The target is a Nocardia protein containing a TetR family transcriptional regulator C-terminal domain, and the sequence here may cover only that domain. The binder is a 115-residue nanobody, numbered sequentially along its chain rather than by an antibody scheme.

Target sequence: MGPTATRVGGERLAAVIEKITASRPAQQWLDALIGWWVNALETSSFRTGCPIVGAALAESEPGVQAAAGAVFADWHEKLGSAMETAGLPAEESASLASFVFSAMEGAIVQARAMKSTQPLVDAQQQLGVLFDHYLGAAK

Starting nanobody: QVQLQESGGGLVQAGGSLRLSCAVSGITDGKYSVYWYRQAPGKQRELVAIIYFYGGTKYADSAKGRFTISRDNTKNTVYLQMDNLKPEDTAVYYCNADYDLDQYWGQGTQVTVSS

Backbone model:
């Protein structure tokens, strides 16, 4: 997968983030993101995951790795900007958005290996507590 | 075309029970999650319960232990069983389906709990 294919692959989830955050209450954003991945994993029988994780680990291909970094930064910015618009301070929004994707990517890796959505369900539960805390304070 | 229809609301005495239904049409693959919200007069709409298409449920603190969300895939219907109802449960209850990155709302059903 080359750098251009990495950026194109990242644009799909970027569009998903934009649609989710534009079309529903903030309380549903995390659930919708997790549900999208649960559906993708089950539909592929756990054969496919996030292509950006593979690109991020391509140590022999620095251009691919750099493209993956730009994709993560873009995803963080999109979710973080939506959180700011929902009333969270910029610093908390950026940190929380980064953590959501860190936890979600790790859960996807485990879900593929374990052939189980349980890691995503667990991430949803734990991240949900954190997400509800910050959104409750912003209300 | 996706449509949601709530039913089962009404007047009930405190301590009583009601079962709300959310009938879903226009989705054939069962891959939708349902959120029950409620809105009392002069208050903001609040989440009550969720049932996810991949299994699992979540409840607001105000609903835990009293309300149970479930689904019947053969009828394409989601239920909210509300037990031990209190006057503060008085509200219009709405179902919301989240499907394929879109969301859909019903028109609501009134629940009134008298003391």
């Amino acid at each position: 997968m080359g750098p251009t294919a990495t950026r194109v692959g990242g644009e799909r989830l970027a569009a998903v983030i934009e649609k989710i955050t534009a079309s529903r209450p903030a309380q549903q954003w995390l659930d919708a993101l997790i549900g999208w991945w649960v559906n993708a994993l089950e539909t592929s029988s756990f054969r496919t995951g996030c292509p950006i994780v593979g690109a991020a680990l391509a140590e022999s291909e620095p251009g691919v790795q750099a493209a993956a970094g730009a994709v993560f930064a873009d995803w963080h910015e999109k979710l973080g900007s939506a959180m700011e618009t929902a009333g969270l301070p910029a610093e908390e929004s950026a940190s929380l958005a980064s953590f959501v994707f860190s936890a979600m990517e790790g859960a996807i890796v485990q879900a593929r290996a374990m052939k189980s959505t349980q890691p995503l369900v667990d991430a949803q539960q734990q991240l949900g507590v954190l997400f509800d805390h910050y959104l409750g304070a912003a209300k | 075309q996706v449509q949601l229809q709530e039913s089962g609301g009404g007047l009930v005495q405190a301590g009583g029970s009601l079962r709300l239904s959310c009938a879903v049409s226009g989705i054939t693959d069962g891959k939708y999650s349902v959120y029950w919200y409620r809105q009392a007069p002069g208050k903001q709409r609040e989440l009550v319960a969720i049932i996810y298409f991949y299994g699992g449920t979540k409840y607001a603190d105000s609903a835990k232990g009293r309300f149970t969300i479930s689904r019947d895939n053969t009828k394409n219907t989601v239920y909210l069983q509300m037990d031990n109802l209190k006057p503060e449960d008085t509200a219009v209850y709405y179902c919301n389906a989240d499907y394929d990155l879109d969301q859909y709302w019903g028109q609501g059903t009134q629940v009134t709990v008298s003391s």

The site is mostly helical, spanning target residues V16 to E42, including the loop residues R24 and P25, and a second stretch from T117 to D132. All structures and binding effects here are model predictions, and experiments could show otherwise. Each variant is compared with the parent sequence, meaning the best design up to that point, and every swap is in the binder.

## Variant 1: D98E

D98E, in CDR3, is predicted to strengthen binding. Both acids form a salt bridge with target R24, and binder Q103 now gains a hydrogen bond to target Q28. Glutamate's extra methylene may let the charges pair more comfortably. This becomes the parent sequence.

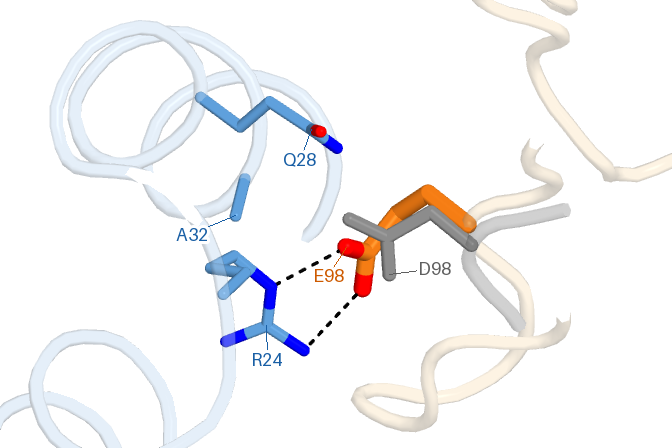
D98E beside target R24, Q28 and A32, with the old side chain in gray, the new one in orange and target residues in blue. Only one of the repeated predictions is pictured each time, with dashes for its possible hydrogen bonds; the discussion ignores those that don't recur across predictions.

## Variant 2: L101F

L101F is predicted to destabilize the complex severely. The CDR3 leucine nestles among target V16, K19, I20 and W36, and its backbone hydrogen-bonds to R24. With phenylalanine, the nanobody cannot be placed reliably. A rigid ring may fit this largely hydrophobic patch poorly.

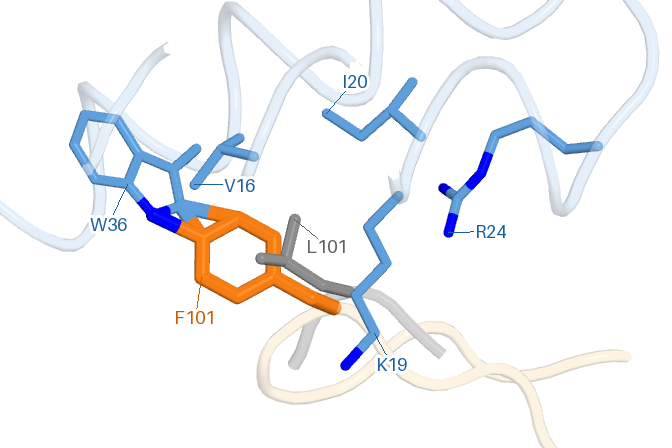
L101F with target V16, K19, I20, R24 and W36.

## Variant 3: L101V

Predicted binding weakens with L101V. Valine keeps the other contacts of leucine but no longer reaches target V16, suggesting that it underfills the patch. Elsewhere, binder K31 loses its hydrogen bond to target N39, and binder Y37 leaves target Q28. Leucine stays.

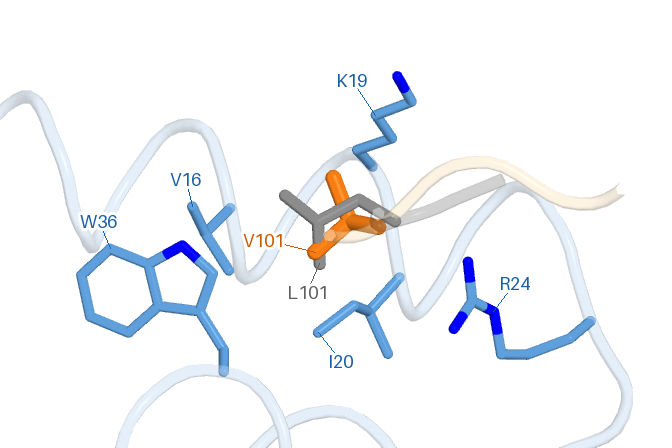
L101V among target V16, K19, I20, R24 and W36.

## Variant 4: Y35N/D102W

Together, Y35N/D102W is predicted to weaken binding. In CDR1, Y35 lies against target Q28 and hydrogen-bonds to target D31, whereas the shorter asparagine only grazes Q28. In CDR3, tryptophan trades a salt bridge with target K19 for simple packing. Binder Y37, N96 and Q103 also lose hold of Q28, so the cost may spread beyond the swapped residues.

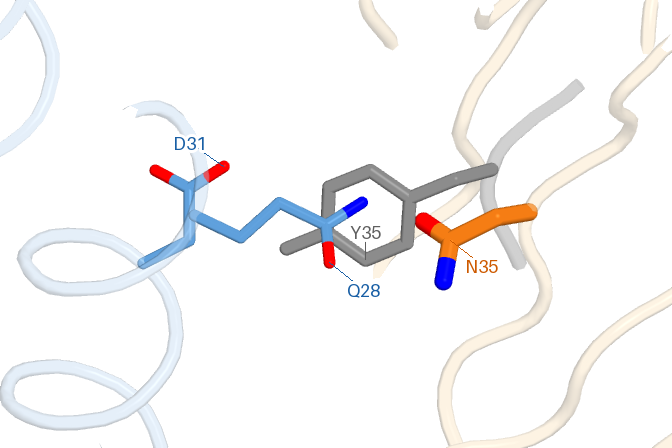
Y35N near target Q28 and D31.

## Variant 5: Y35L/Y54N

Y35L/Y54N is predicted to destabilize the complex greatly. No dependable binding arrangement emerges. Leucine cannot make the Y35 hydrogen bond to target D31, and asparagine lacks the ring that CDR2's Y54 spreads across target G35, V38, V121 and Q124. Either loss could be responsible.

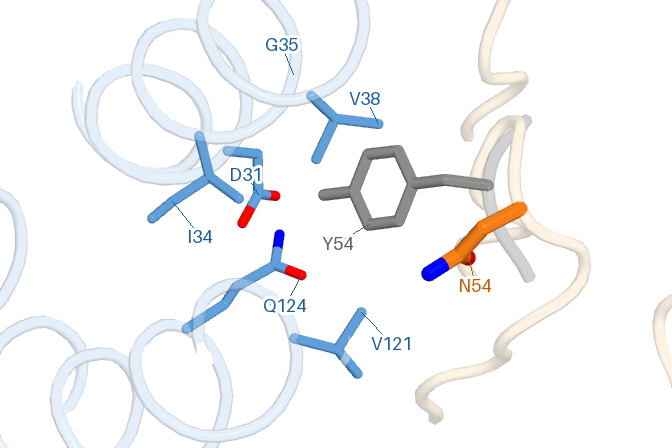
Y54N laid onto the parent's pose, with target I34, G35, V38, V121 and Q124.

## Variant 6: F53W/Y54W

The CDR2 pair F53W/Y54W is predicted to stabilize the complex. Binder residue 53 moves from target G35 and V38 to V38 and N39. Residue 54 exchanges target V121 for I34 while keeping its hydrogen bond to Q124. Larger rings may cover this helical surface better, though neither swap can be credited alone. Both enter the parent sequence.

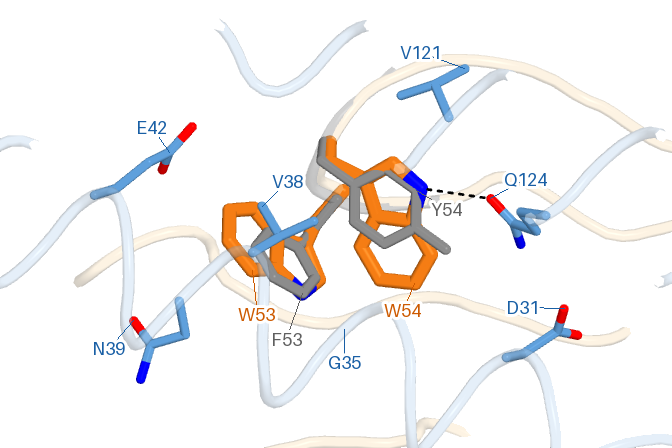
F53W/Y54W with target G35, V38, N39, V121 and Q124.

## Variant 7: K31L/W54Y

With K31L/W54Y, predicted binding strengthens. In CDR1, leucine gives up the lysine's hydrogen bond to target N39 and rests against V38 and E42. The restored Y54 lies along target V121, Q124 and Q125, while binder W53 leaves N39 for T117 and V121. Binder S33 takes over from Y52 in hydrogen-bonding to target D31.

The gain may come from this joint rearrangement of nonpolar surfaces. The parent sequence now carries K31L, F53W and D98E, with tyrosine back at 54.

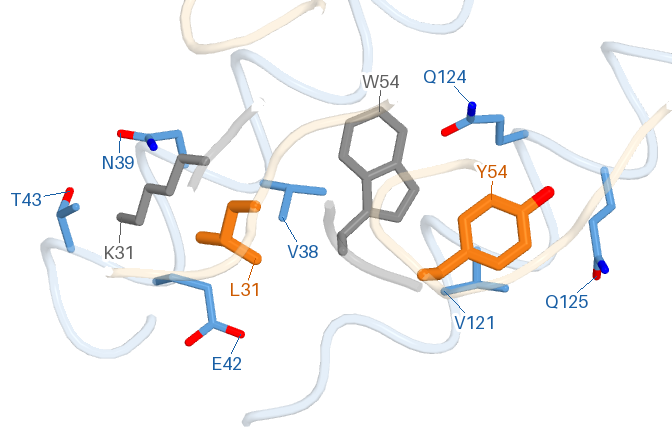
K31L/W54Y with target V38, N39, E42, V121, Q124 and Q125.

## Variant 8: W53N

W53N is predicted to weaken binding sharply. Tryptophan spans target V38, T117 and V121 and hydrogen-bonds to Q124. Asparagine retains V38 and bonds to the backbone of target G35, but the nanobody shifts and several CDR1 contacts break. New hydrogen bonds apparently cannot replace a broad ring linking the two stretches of the site.

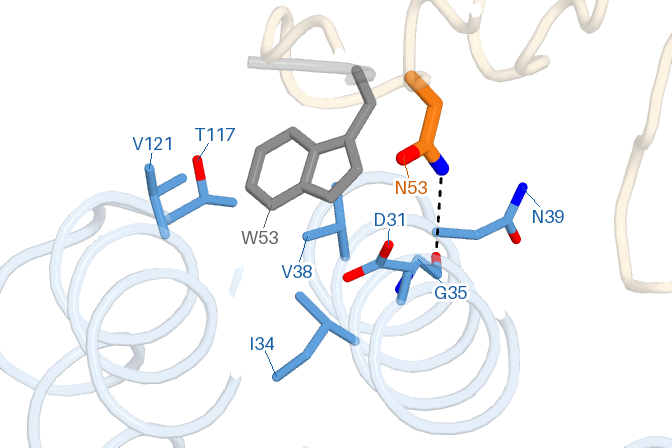
W53N with target G35, V38, T117 and V121.

## Variant 9: K58M/L101D

For K58M/L101D, the prediction is a strongly destabilized complex. The nanobody's position becomes uncertain. Methionine cannot form the salt bridge from CDR2's K58 to target D132, and aspartate brings a charge to the patch around target V16, I20 and W36. Both are plausible liabilities, but their shares are unknown.

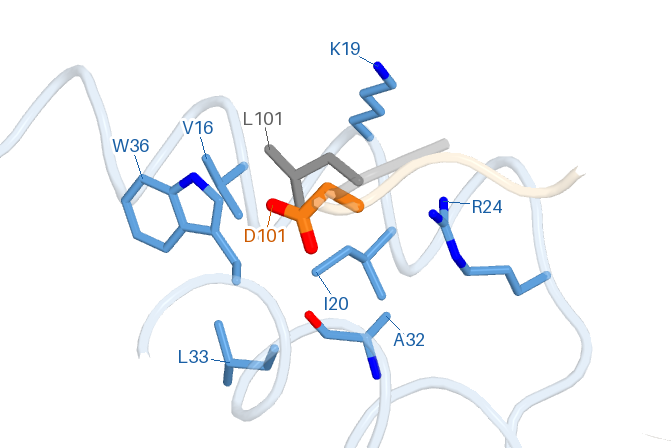
L101D laid onto the parent's pose, with target V16, K19, I20, R24 and W36.

## Variant 10: Y54R

Y54R is predicted to weaken binding substantially. Arginine hydrogen-bonds to target T117 and still meets V121, but abandons Q124 and Q125, while binder W53 loses T117. Since tyrosine and tryptophan both appear in improved designs, this surface seems to prefer an aromatic face to a flexible, charged chain.

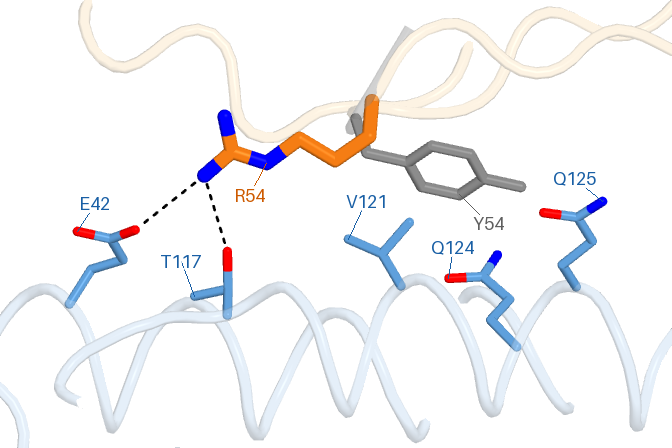
Y54R with target T117, V121, Q124 and Q125.

## Variant 11: Y52W/L101F

Combining Y52W/L101F is predicted to destabilize the complex markedly. In CDR2, tryptophan sits against target D31 as tyrosine does. F101 keeps target V16 and W36 but loses I20 and the backbone hydrogen bond to K19. L101F alone also fares badly in variant 2, making it the likelier cause and leaving Y52W unresolved.

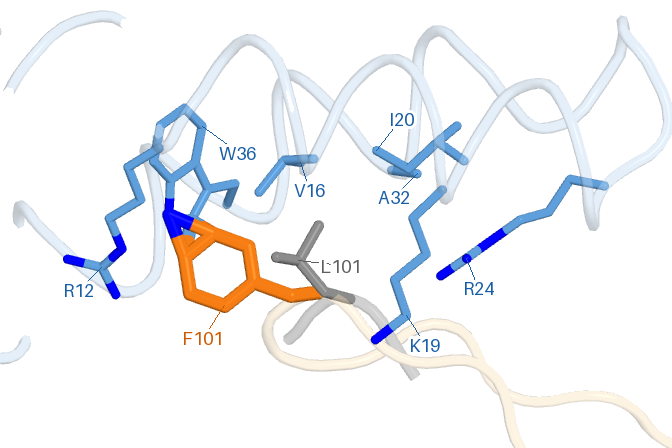
L101F with target V16, K19, I20, R24 and W36.

## Variant 12: Y35D/D100L

Y35D/D100L brings a large predicted weakening of binding. Aspartate at binder position 35 loses target D31, which its charge may repel, and scarcely reaches Q28. The hydrogen bonds from binder S33 to target D31 and from binder W53 to target Q124 also disappear. CDR3 residue 100 touches target N39 either way, so suspicion falls mainly on Y35D, without proof.

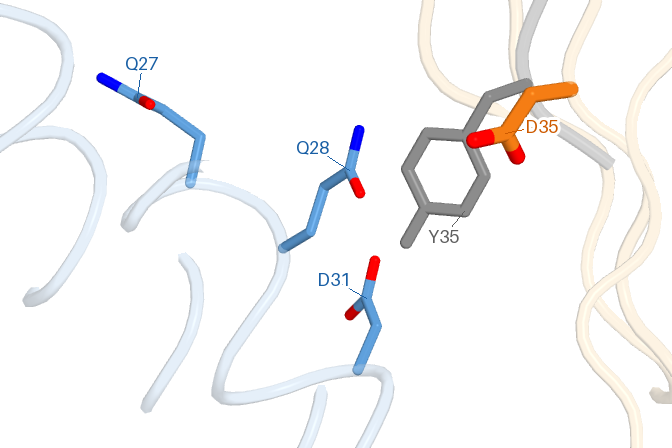
Y35D near target Q27, Q28 and D31.

## Variant 13: D102L

D102L leaves predicted binding essentially unchanged. The salt bridge to target K19 vanishes, and leucine only brushes K19 and R24. That ion pair seems to contribute little, perhaps because water competes for both charges. The parent sequence keeps aspartate.

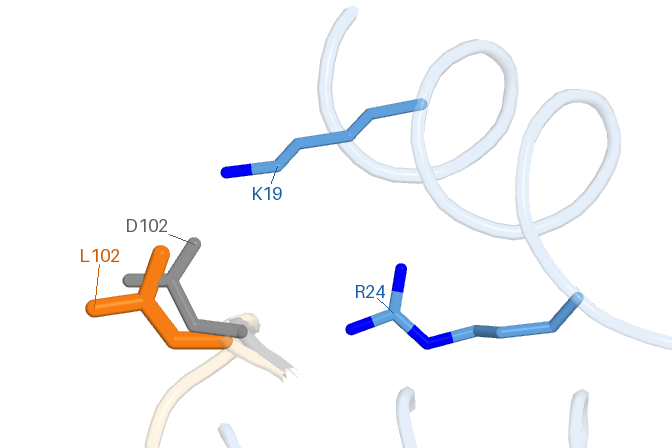
D102L beside target K19 and R24.

## Variant 14: E98Y/L101D

E98Y/L101D is predicted to destabilize the complex heavily. Tyrosine lies against target I20, R24 and A32 but cannot form the R24 salt bridge. D101 pairs with target K19 while losing V16, I20 and W36. The new ion pair evidently does not offset the combined losses.

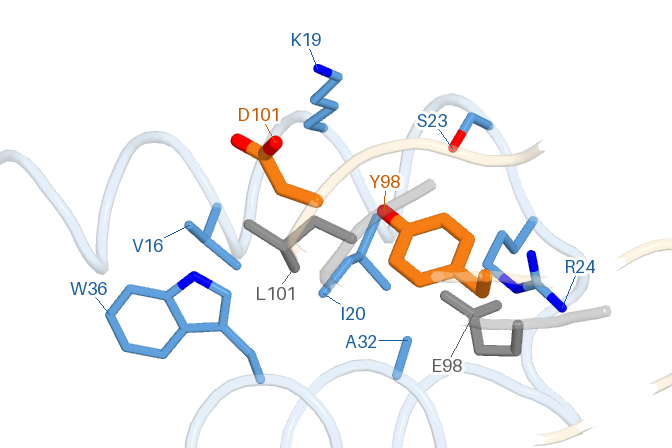
E98Y/L101D with target V16, K19, I20, R24, A32 and W36.

## Variant 15: L31V

With L31V, the complex is predicted to be about as stable as before. Valine keeps target V38, drops E42 and adds a backbone hydrogen bond to N39. Either aliphatic side chain seems adequate here, and the parent sequence retains leucine.

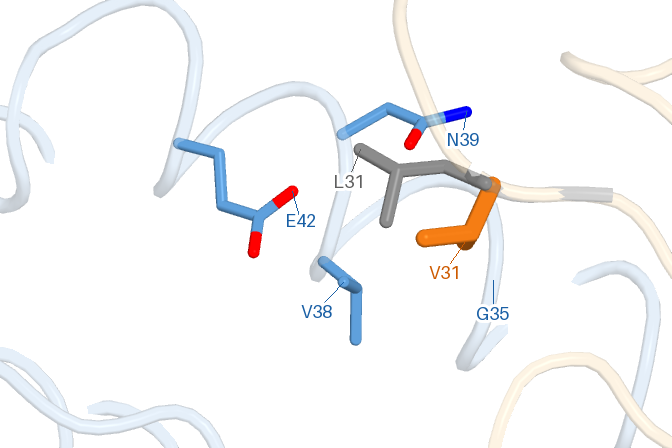
L31V with target G35, V38, N39 and E42.

## Variant 16: S33L/D100E

S33L/D100E is predicted to weaken binding. In CDR1, leucine touches target D31 but cannot offer serine's hydrogen bond, while E100 keeps the contact with target N39. Binder Y52 gains hydrogen bonds, yet binder L31 loses target V38 and binder W53 loses target T117 and V121. Added bulk at 33 may displace these neighbors, though D100E could contribute.

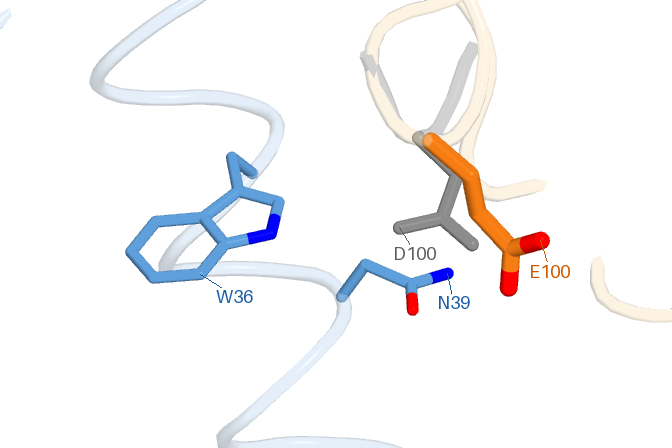
D100E near target W36 and N39.

## Variant 17: K58T/E98Y

Binding is predicted to weaken greatly with K58T/E98Y. Threonine makes no lasting target contact and tyrosine merely rests against target R24, so the salt bridges to D132 and R24 are both gone. Binder L101 also loses its backbone hydrogen bonds, and binder N96 its bond to target Q28. These charge pairs may help position the loops, but their separate value is untested.

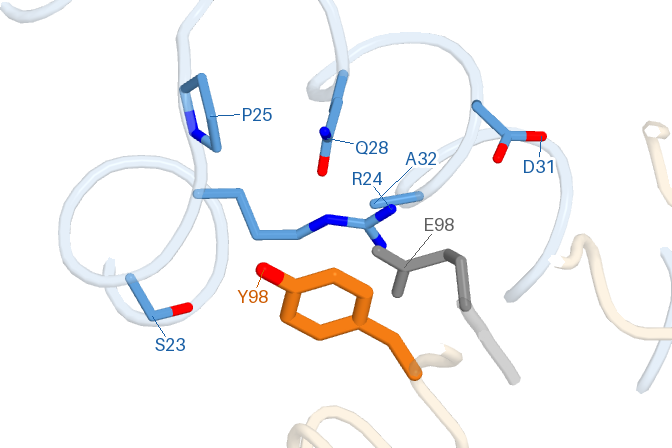
E98Y with target R24, Q28 and A32.

## Variant 18: Y35H/L101Y

Y35H/L101Y is predicted to destabilize the complex considerably. Histidine hydrogen-bonds to target Q28 but loses target D31. Y101 still covers target V16, I20 and W36, though its backbone bond to K19 is lost, and binder L31, W53 and Y54 each give up a contact. Those changes only partly explain so large a drop. A poorly fitting ring at 101 would agree with the phenylalanine variants.

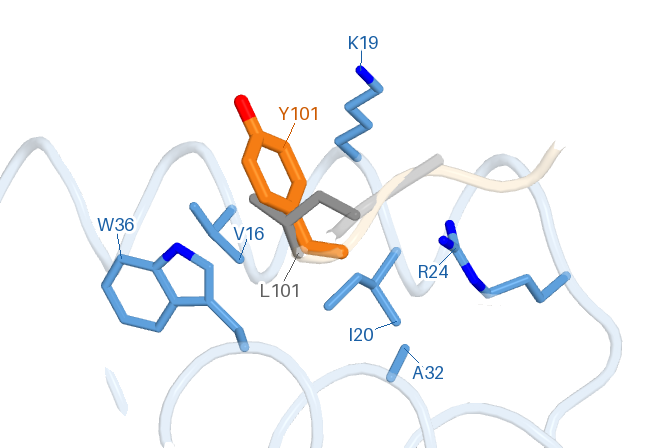
L101Y with target V16, K19, I20, R24 and W36.

## The resulting design

The best design overall is variant 7, which differs from the start by K31L/F53W/D98E. It is predicted to bind far more strongly than the starting nanobody, with a confidently modelled interface.

Final sequence: QVQLQESGGGLVQAGGSLRLSCAVSGITDGLYSVYWYRQAPGKQRELVAIIYWYGGTKYADSAKGRFTISRDNTKNTVYLQMDNLKPEDTAVYYCNAEYDLDQYWGQGTQVTVSS

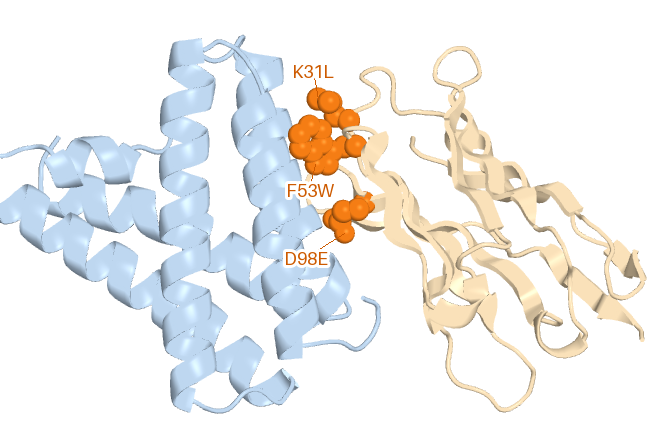
The final complex, with the target in pale blue, the binder in pale orange and side chains that differ from the start as orange spheres.

## What this target wants

The predictions favor two nonpolar anchors. One is leucine at binder position 101, against target V16, I20 and W36, with its backbone bonded to K19 and R24. Valine and phenylalanine each do worse there, as do the paired swaps containing aspartate or tyrosine. The other is an aromatic pair at binder positions 53 and 54, best seen as W53 and Y54, covering target V38, T117, V121, Q124 and Q125. Avoid asparagine at 53 and arginine at 54. Nearby, binder position 31 accepts leucine or valine against target V38.

Among the polar contacts, the predictions favor glutamate at binder position 98 for target R24. They also support keeping binder Y35 and S33 for target D31, and binder K58 for target D132, although these residues are only replaced in paired swaps. Binder position 102 appears more forgiving, since leucine substitutes for its salt bridge at no evident cost. In these models, a new hydrogen bond or ion pair does not make up for disturbing either anchor.